Mutations in a nanobody modelled against a Desulfomicrobium Hpt domain

The target was an Hpt domain-containing protein from Desulfomicrobium.

Target sequence: MNKIEHENFLIWDKETMLERFLGDEHLAKEILTYFLEDLPLRIEGLKKSLNAKDMASAALHAHSVRGAAANMGADILQHLAKEMEVACNNNDVDNLNRNIKSLEEAAQDFLKEISMHEN

Starting nanobody, numbered sequentially along the chain: EVQLVESGGGLVQTGGSLRLSCTASGSNIRFFNMGWYRQVPGTQYELVAGITVRGKTEYEDSVKGRFTISRDNAKNTLYLQMNSLKPEDTGMYYCAGVDYLFGDESWGQGTQVTVSS

Computed backbone of the complex, before any changes:
Amino acid sequence: MNKIEHENFLIWDKETMLERFLGDEHLAKEILTYFLEDLPLRIEGLKKSLNAKDMASAALHAHSVRGAAANMGADILQHLAKEMEVACNNNDVDNLNRNIKSLEEAAQDFLKEISMHEN
Amino acid sequence: EVQLVESGGGLVQTGGSLRLSCTASGSNIRFFNMGWYRQVPGTQYELVAGITVRGKTEYEDSVKGRFTISRDNAKNTLYLQMNSLKPEDTGMYYCAGVDYLFGDESWGQGTQVTVSS
């Protein structure tokens, strides 16, 4: 059980997020709110880049989501964004279609997880 | 993504003052590390003043004590108060920001500051 909680991917690792913001819970909450509001726009930008077959732009969007997710402690989302970035760099079309759906679902799961913890 | 528009430049005498404004739209600059950069034609851009998401400010040595960077998050506007202006402050001044979380870099079109002798 400890290995699962400490070594496995989490929807939200709040402790890691707070460490990245040096324990500043007010800043962390503001940045988290910003992340949740902007993340759908970032995923839409990623989808638009894929539709235009602009793999360089798609990789940049995926990279940006990966970094933001890491700072928010969104481990599953971070992992999926990394796989998306790799798929873009390798022009792996089959993985791109599967990964974008998974990425959208992980974003929704993250939002649900945050909502359950903020009351 | 954020769009940045500078204003407040112009011609001013040595020793005078100007206040530059940078109005943002699209995103709130609260979540950006913001700065003012300047360029004399044919030279590199140099950071004049910066302000982080946490509110920490930094200044290029030659403007310390004369320039003050600030922001008003409610107006989504970044400012540069420029006092005791010198001819060497002449240049094109740019507002720029880096999204603290997502890393996007955005630049305005610039506003000219000319300090006459």

All structures and effects were computed, by comparing predicted interfaces, and none was measured.

With tyrosine in place of Asp99, in the nanobody's CDR3, predicted binding was far lower. Asp99 had packed against and hydrogen-bonded to target Tyr34 and formed a salt bridge with target Arg42. The mutant could not be placed reliably, possibly because this parent depended on those interactions, and it was dropped.

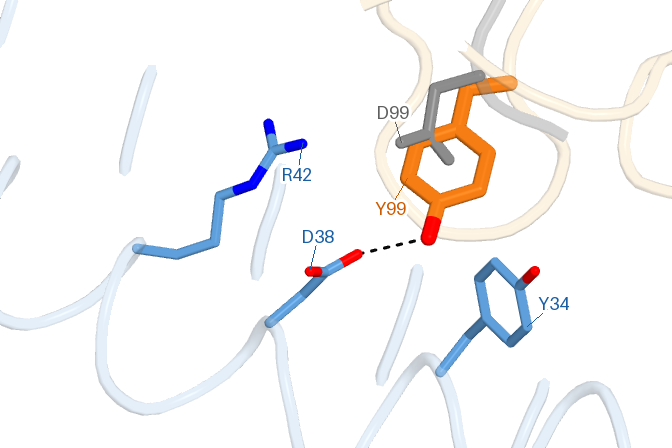
Tyrosine (orange) in place of Asp99 (gray), with target Tyr34, Asp38 and Arg42 (blue). In every panel, a dashed line is a polar contact in that particular model; the discussion ignores those that don't recur across predictions.

Glutamate in place of Asp99 was likely a large setback. It kept the negative charge on a side chain one carbon longer, yet gave no dependable model of the complex. This suggested that charge alone could not reproduce the fit of aspartate against target Tyr34 and Arg42.

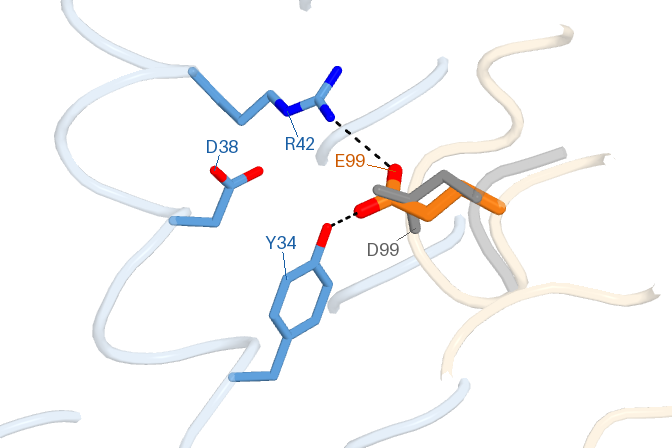
Glutamate in place of Asp99, with target Tyr34, Asp38 and Arg42.

Against the parent, a mutant with leucine in place of Phe31, glutamine in place of Phe102 and valine in place of Asp104 lost heavily on predicted affinity. Phe31, in CDR1, had rested on target Glu30, Ile31 and Tyr34. In CDR3, Phe102 had lain against target Tyr34, Phe35, Asp38, Arg42 and Ala68, and Asp104 had paired with target Arg42. Both rings and the charge went together, and the mutant's position was uncertain.

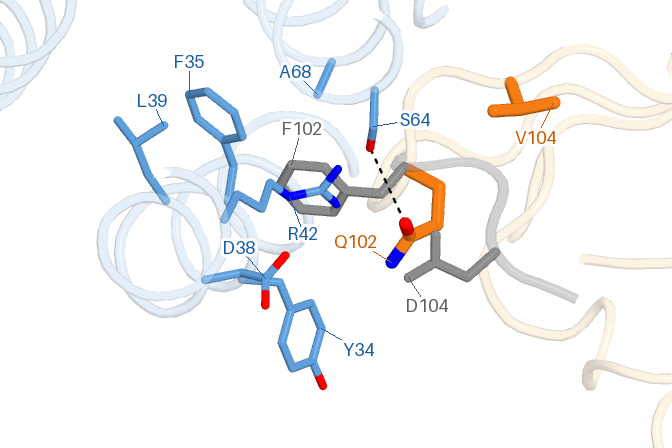
Glutamine in place of Phe102 and valine in place of Asp104, near target Phe35, Asp38 and Arg42.

Proline in place of Phe31, methionine in place of Arg54 and tryptophan in place of Phe102 together strengthened predicted binding, and this mutant became the parent. In CDR2, Arg54 had touched target Leu27, whereas the uncharged, flexible methionine also reached target Phe21 and Leu22. The larger ring of Trp102 added target Leu39 and Val65 and kept a backbone hydrogen bond to target Ser64. Pro31 retained only target Tyr34, Asp99 lost its salt bridge, and Tyr100 left target Ile31. Wider hydrophobic contact plausibly outweighed these losses, although no mutation was tested alone.

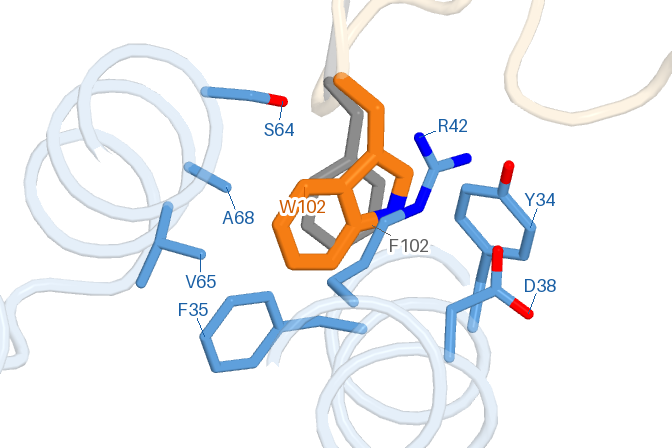
Tryptophan in place of Phe102, with target Phe35, Arg42, Ser64, Val65 and Ala68.

With lysine in place of Arg30, in CDR1, predicted binding held steady. Lysine preserved the salt bridge to target Glu30 and also packed against it, so either positive side chain appeared to serve. The parent kept arginine.

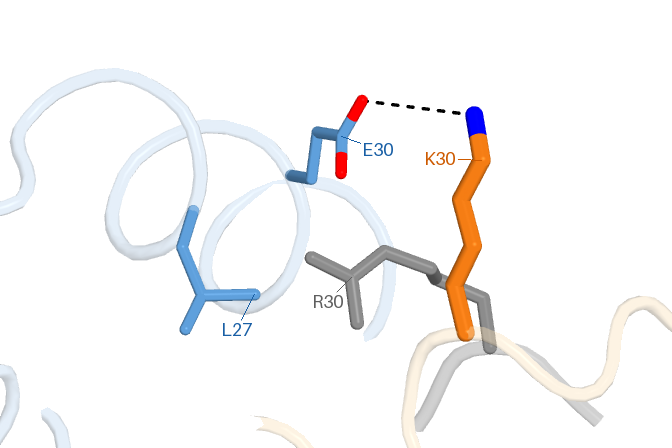
Lysine in place of Arg30, with target Leu27 and Glu30.

The combination of phenylalanine in place of Val53, glycine in place of Asp99 and serine in place of Leu101 was likely a major setback. Val53, in CDR2, had only grazed target Leu27, while Asp99 had bonded to target Tyr34. Leu101, in CDR3, had sat among target Ile31, Tyr34, Phe35, Ala68 and Met72. A small polar serine would be expected to fill that hydrophobic site poorly, but no reliable complex emerged and the mutations could not be separated.

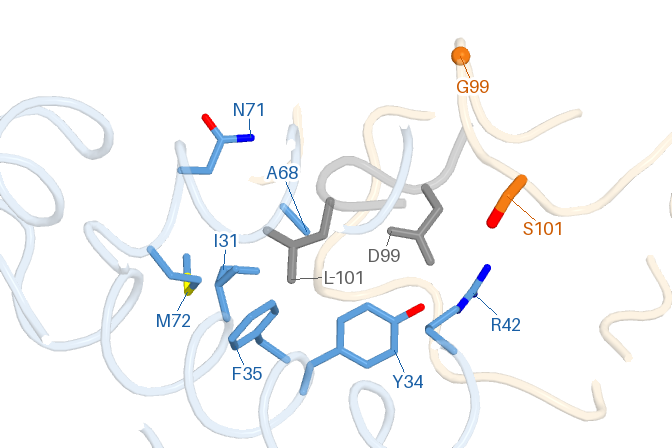
Serine in place of Leu101 and glycine in place of Asp99, laid onto the parent's pose near target Ile31, Tyr34, Phe35 and Met72.

The mutant with leucine in place of Tyr100, in CDR3, fell far behind the parent on predicted affinity. Tyrosine had packed against target Phe21 and Asn71, whereas leucine lost the former and only brushed the latter. A new hydrogen bond from Trp102 to target Asp38 did not compensate. Leucine probably lacked the reach and flat face that the ring had offered.

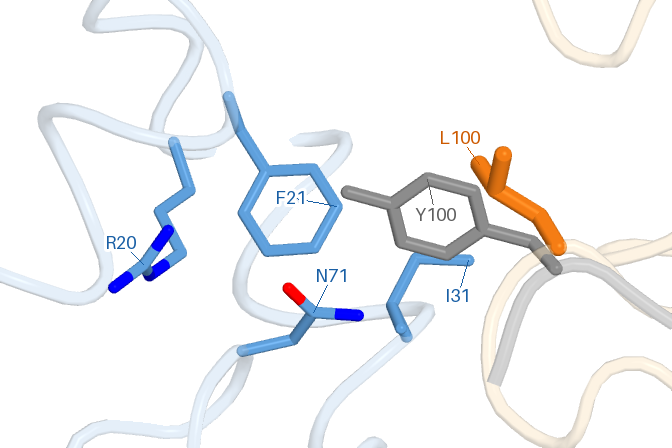
Leucine in place of Tyr100, with target Phe21, Ile31 and Asn71.

Isoleucine in place of Met54, glutamate in place of Asp99 and tryptophan in place of Tyr100 sharply weakened predicted binding. The original residues had covered target Phe21, Leu22, Leu27, Tyr34 and Asn71. Each replacement kept the general chemistry but altered the shape. Poor fit was a possible cause, though the mutant's placement was too uncertain to show where.

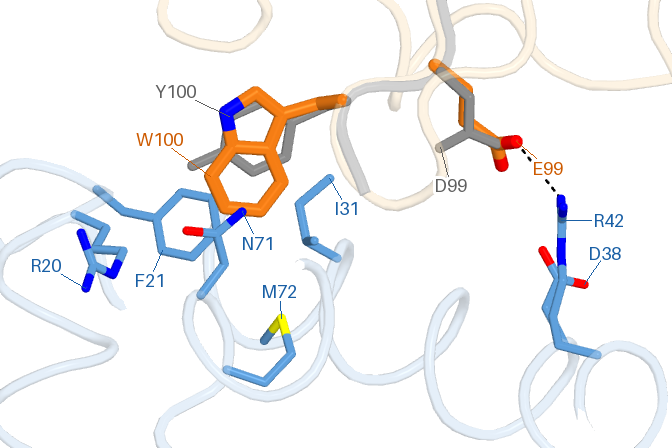
Tryptophan in place of Tyr100 and glutamate in place of Asp99, near target Phe21, Arg42 and Asn71.

With asparagine in place of Pro31, glutamate in place of Asp99 and asparagine in place of Asp104, predicted binding was much lower. Glu99 kept the hydrogen bond to target Tyr34 and formed a salt bridge with target Arg42, while the neutral Asn104 gave up that pairing. Asn31 and Tyr100 gained contact with target Ile31, and Trp102 traded its backbone bond to target Ser64 for a bond to target Asp38. These exchanges did not clearly explain so large a decline.

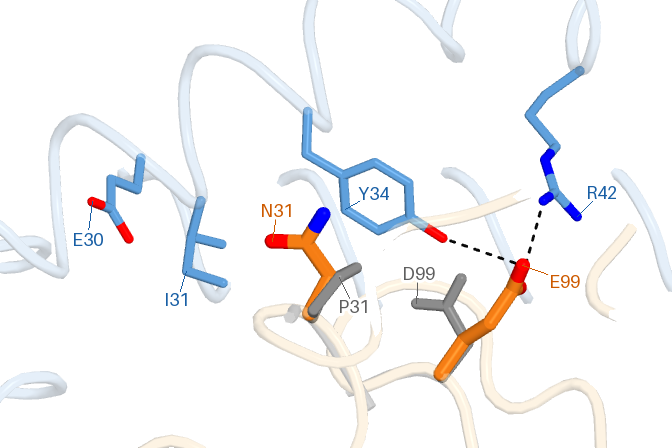
Glutamate in place of Asp99 and asparagine in place of Pro31, with target Ile31, Tyr34 and Arg42.

A mutant carrying lysine in place of Arg30, histidine in place of Asp99 and tyrosine in place of Asp104 was likely a setback. Lys30 still paired with target Glu30, but His99 lost the bond to target Tyr34 and Tyr104 lost the salt bridge to target Arg42. Trp102 shifted off target Tyr34 and bonded to target Asp38. Since lysine alone had been neutral, the CDR3 mutations were the likelier cause.

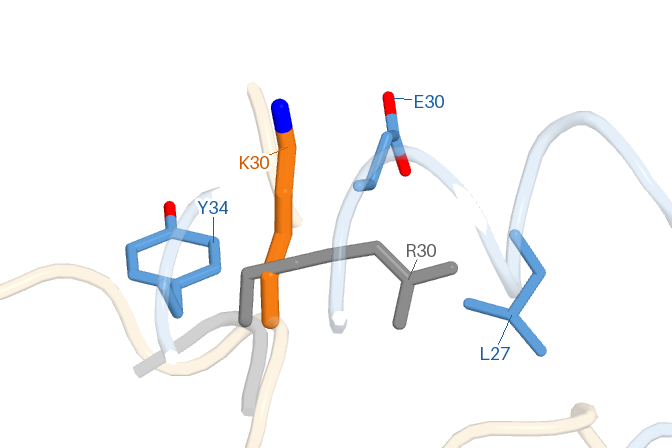
Lysine in place of Arg30, with target Leu27, Glu30 and Tyr34.

Against the parent, the mutant with glycine in place of Asp99, histidine in place of Tyr100 and leucine in place of Asp104 lost by a wide margin on predicted affinity. It removed the side chains that had bonded to target Tyr34 and Arg42, and shrank the ring that had met target Phe21. No trustworthy arrangement was found, and any of these changes could have contributed.

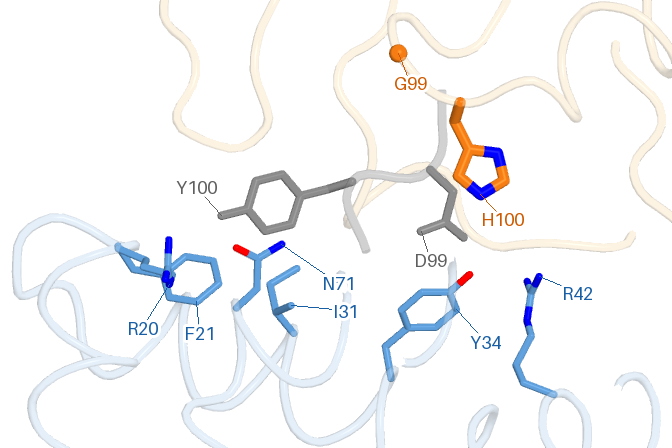
Histidine in place of Tyr100 and glycine in place of Asp99, laid onto the parent's pose near target Phe21, Tyr34 and Asn71.

Tryptophan in place of Val53, histidine in place of Tyr100 and proline in place of Leu101 greatly weakened predicted binding. The complex could not be modelled with confidence. Proline restricts the backbone and could have bent CDR3 away from the leucine's site near target Ile31 and Phe35, although the other mutations might also have interfered.

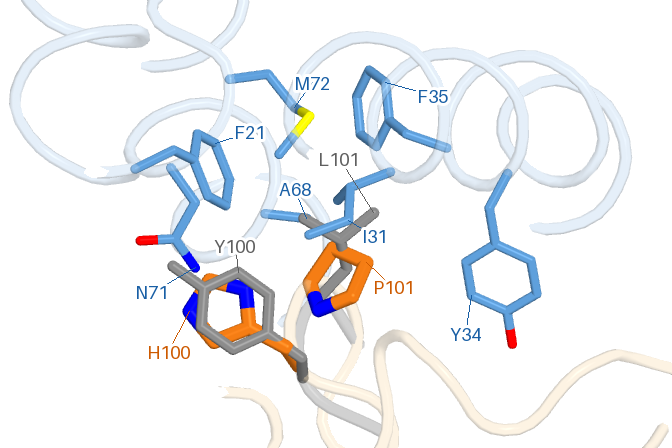
Proline in place of Leu101 and histidine in place of Tyr100, near target Phe21, Ile31 and Phe35.

With tyrosine in place of Asp99, now tested alongside Pro31, Met54 and Trp102, predicted binding was higher, and the mutant became the parent. Aspartate had bonded to target Tyr34, whereas tyrosine packed against and hydrogen-bonded to target Asp38. Trp102 also bonded to that aspartate and left target Tyr34, which Arg30 now touched, and Tyr100 regained target Ile31. The same mutation had fared far worse in the starting nanobody. One possible reason was that Asp99 had since lost its salt bridge, making it less costly to replace.

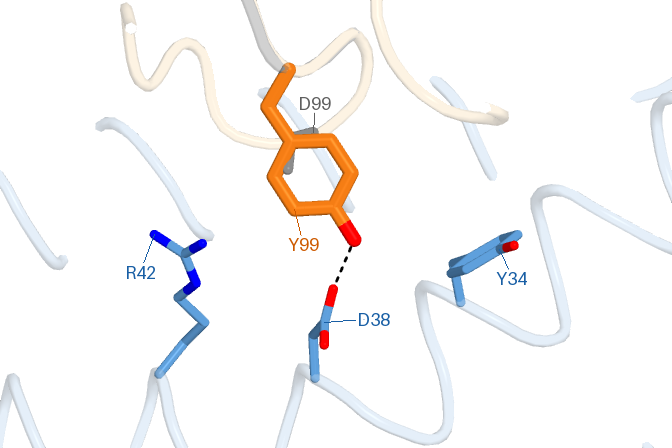
Tyrosine in place of Asp99, with target Tyr34, Asp38 and Arg42.

Threonine in place of Ser27, in CDR1, was likely a wash. Neither small hydroxyl side chain made lasting contact with the target. The neighbouring Asn28 gained a hydrogen bond to target Tyr34 without evident benefit, and serine was retained.

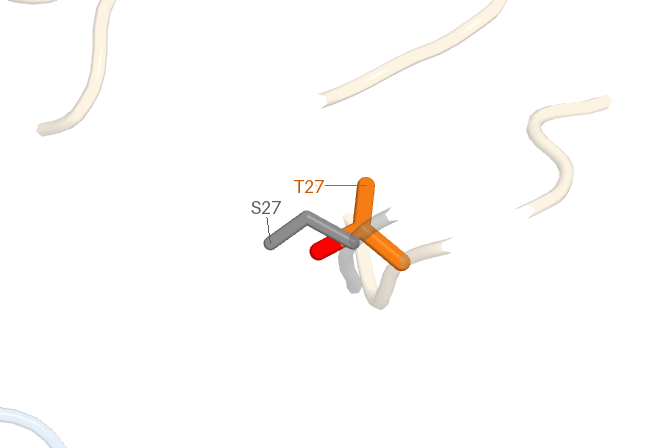
Threonine in place of Ser27, with no target residue close enough to be drawn.

A mutant with histidine in place of Tyr100, isoleucine in place of Leu101 and arginine in place of Trp102 trailed the parent badly on predicted affinity. These consecutive residues had supplied much of the packing, from target Phe21 across Ile31 and Phe35 to Val65. Arginine would have brought a positive charge close to target Arg42, but this remained conjecture because the mutant had no dependable placement.

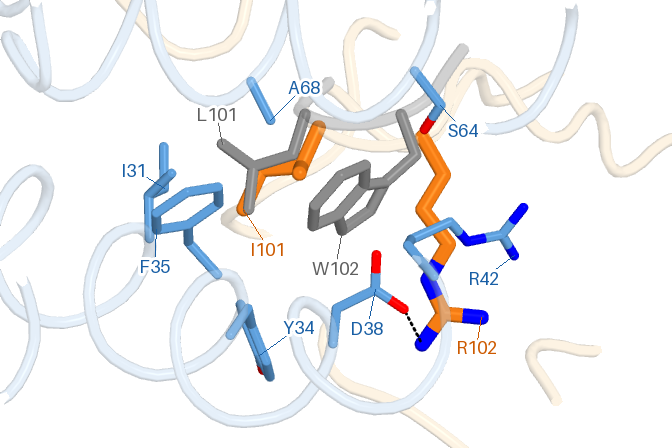
Isoleucine in place of Leu101 and arginine in place of Trp102, near target Ile31, Phe35, Asp38 and Arg42.

Glutamine in place of Asn28, in CDR1, preserved predicted binding. Asparagine had packed against target Tyr34, and the longer amide only skimmed it, which suggested that this contact contributed little. The parent was unchanged.

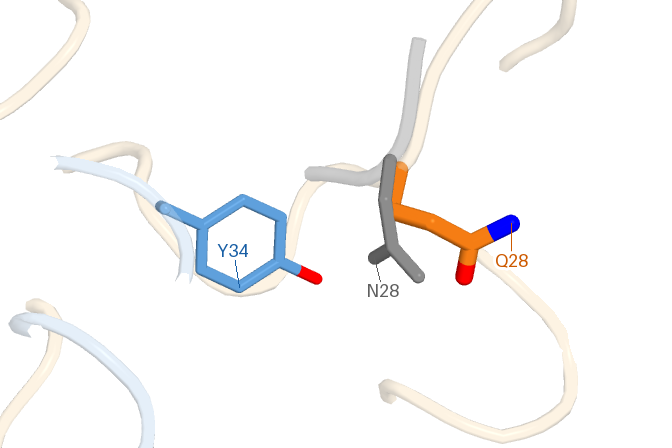
Glutamine in place of Asn28, with target Tyr34.

With arginine in place of Asn28, phenylalanine in place of Tyr100 and phenylalanine in place of Trp102, predicted binding was higher, and this mutant became the parent. Arg28 still rested on target Tyr34. Phe100 retained target Phe21, Ile31 and Asn71, implying that the hydroxyl was dispensable. Phe102 gave up target Leu39 and Val65 and the hydrogen bond to target Asp38, but recovered the backbone bond to target Ser64. The contacts did not clearly account for the gain, and no single mutation could be credited.

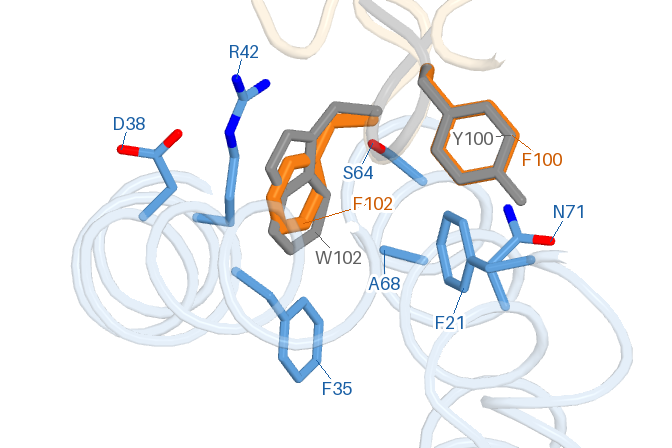
Phenylalanine in place of both Trp102 and Tyr100, with target Phe21, Phe35, Ser64 and Asn71.

The combination of threonine in place of Val53, leucine in place of Tyr99 and tyrosine in place of Phe100 was likely a severe setback, and it yielded no reliable complex. Leucine could not reproduce the hydrogen bond from Tyr99 to target Asp38. That loss was a plausible cause, since earlier parents had tolerated Tyr100, although an effect of Thr53 was not excluded.

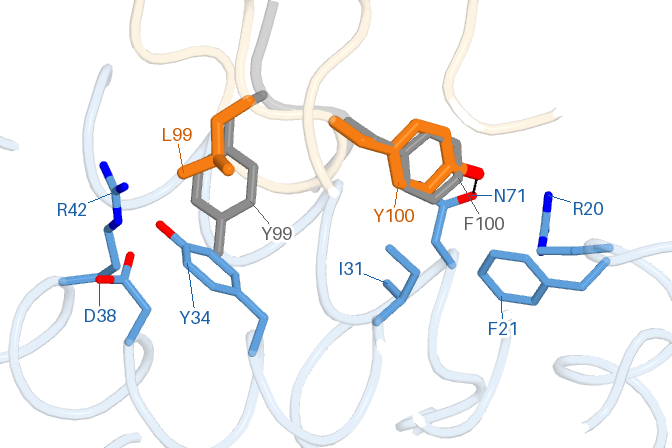
Tyrosine in place of Phe100 and leucine in place of Tyr99, near target Phe21, Ile31 and Asp38.

The best design overall carried Arg28, Pro31, Met54, Tyr99 and Phe100, with position 102 back at its original phenylalanine. Its interface was modelled with confidence, and it was predicted to bind far better than the starting nanobody.

Final nanobody sequence: EVQLVESGGGLVQTGGSLRLSCTASGSRIRPFNMGWYRQVPGTQYELVAGITVMGKTEYEDSVKGRFTISRDNAKNTLYLQMNSLKPEDTGMYYCAGVYFLFGDESWGQGTQVTVSS

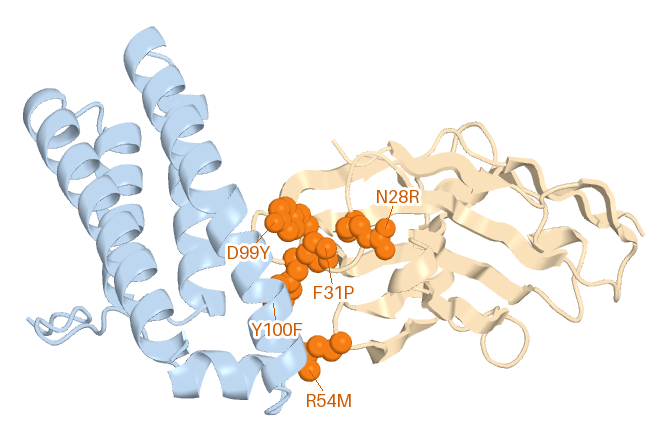
The final complex, with the target in pale blue, the nanobody in pale orange and side chains that differ from the start as orange spheres.

Overall, the predictions favored a hydrophobic CDR3 core. It comprised phenylalanine or tyrosine at nanobody position 100 against target Phe21, leucine at 101 among target Ile31, Tyr34, Phe35, Ala68 and Met72, and phenylalanine or tryptophan at 102 beside target Phe35 and Ser64. Around it they favored a positive residue at 30 for target Glu30 and aspartate at 104 for target Arg42. Tyrosine at 99, bonding to target Asp38, was preferred only after the surrounding interface had changed. Methionine at 54 suited target Phe21, Leu22 and Leu27, and Arg28 and Pro31 rested on target Tyr34, though none was tested alone. Positions 27 and 28 tolerated conservative changes.

The predictions disfavored leucine at 100 and, in the starting nanobody, glutamate at 99. They also disfavored every mutant that replaced Val53, Leu101 or Asp104, put histidine at 100 or removed the ring at 102, although those mutations always came in combination with others.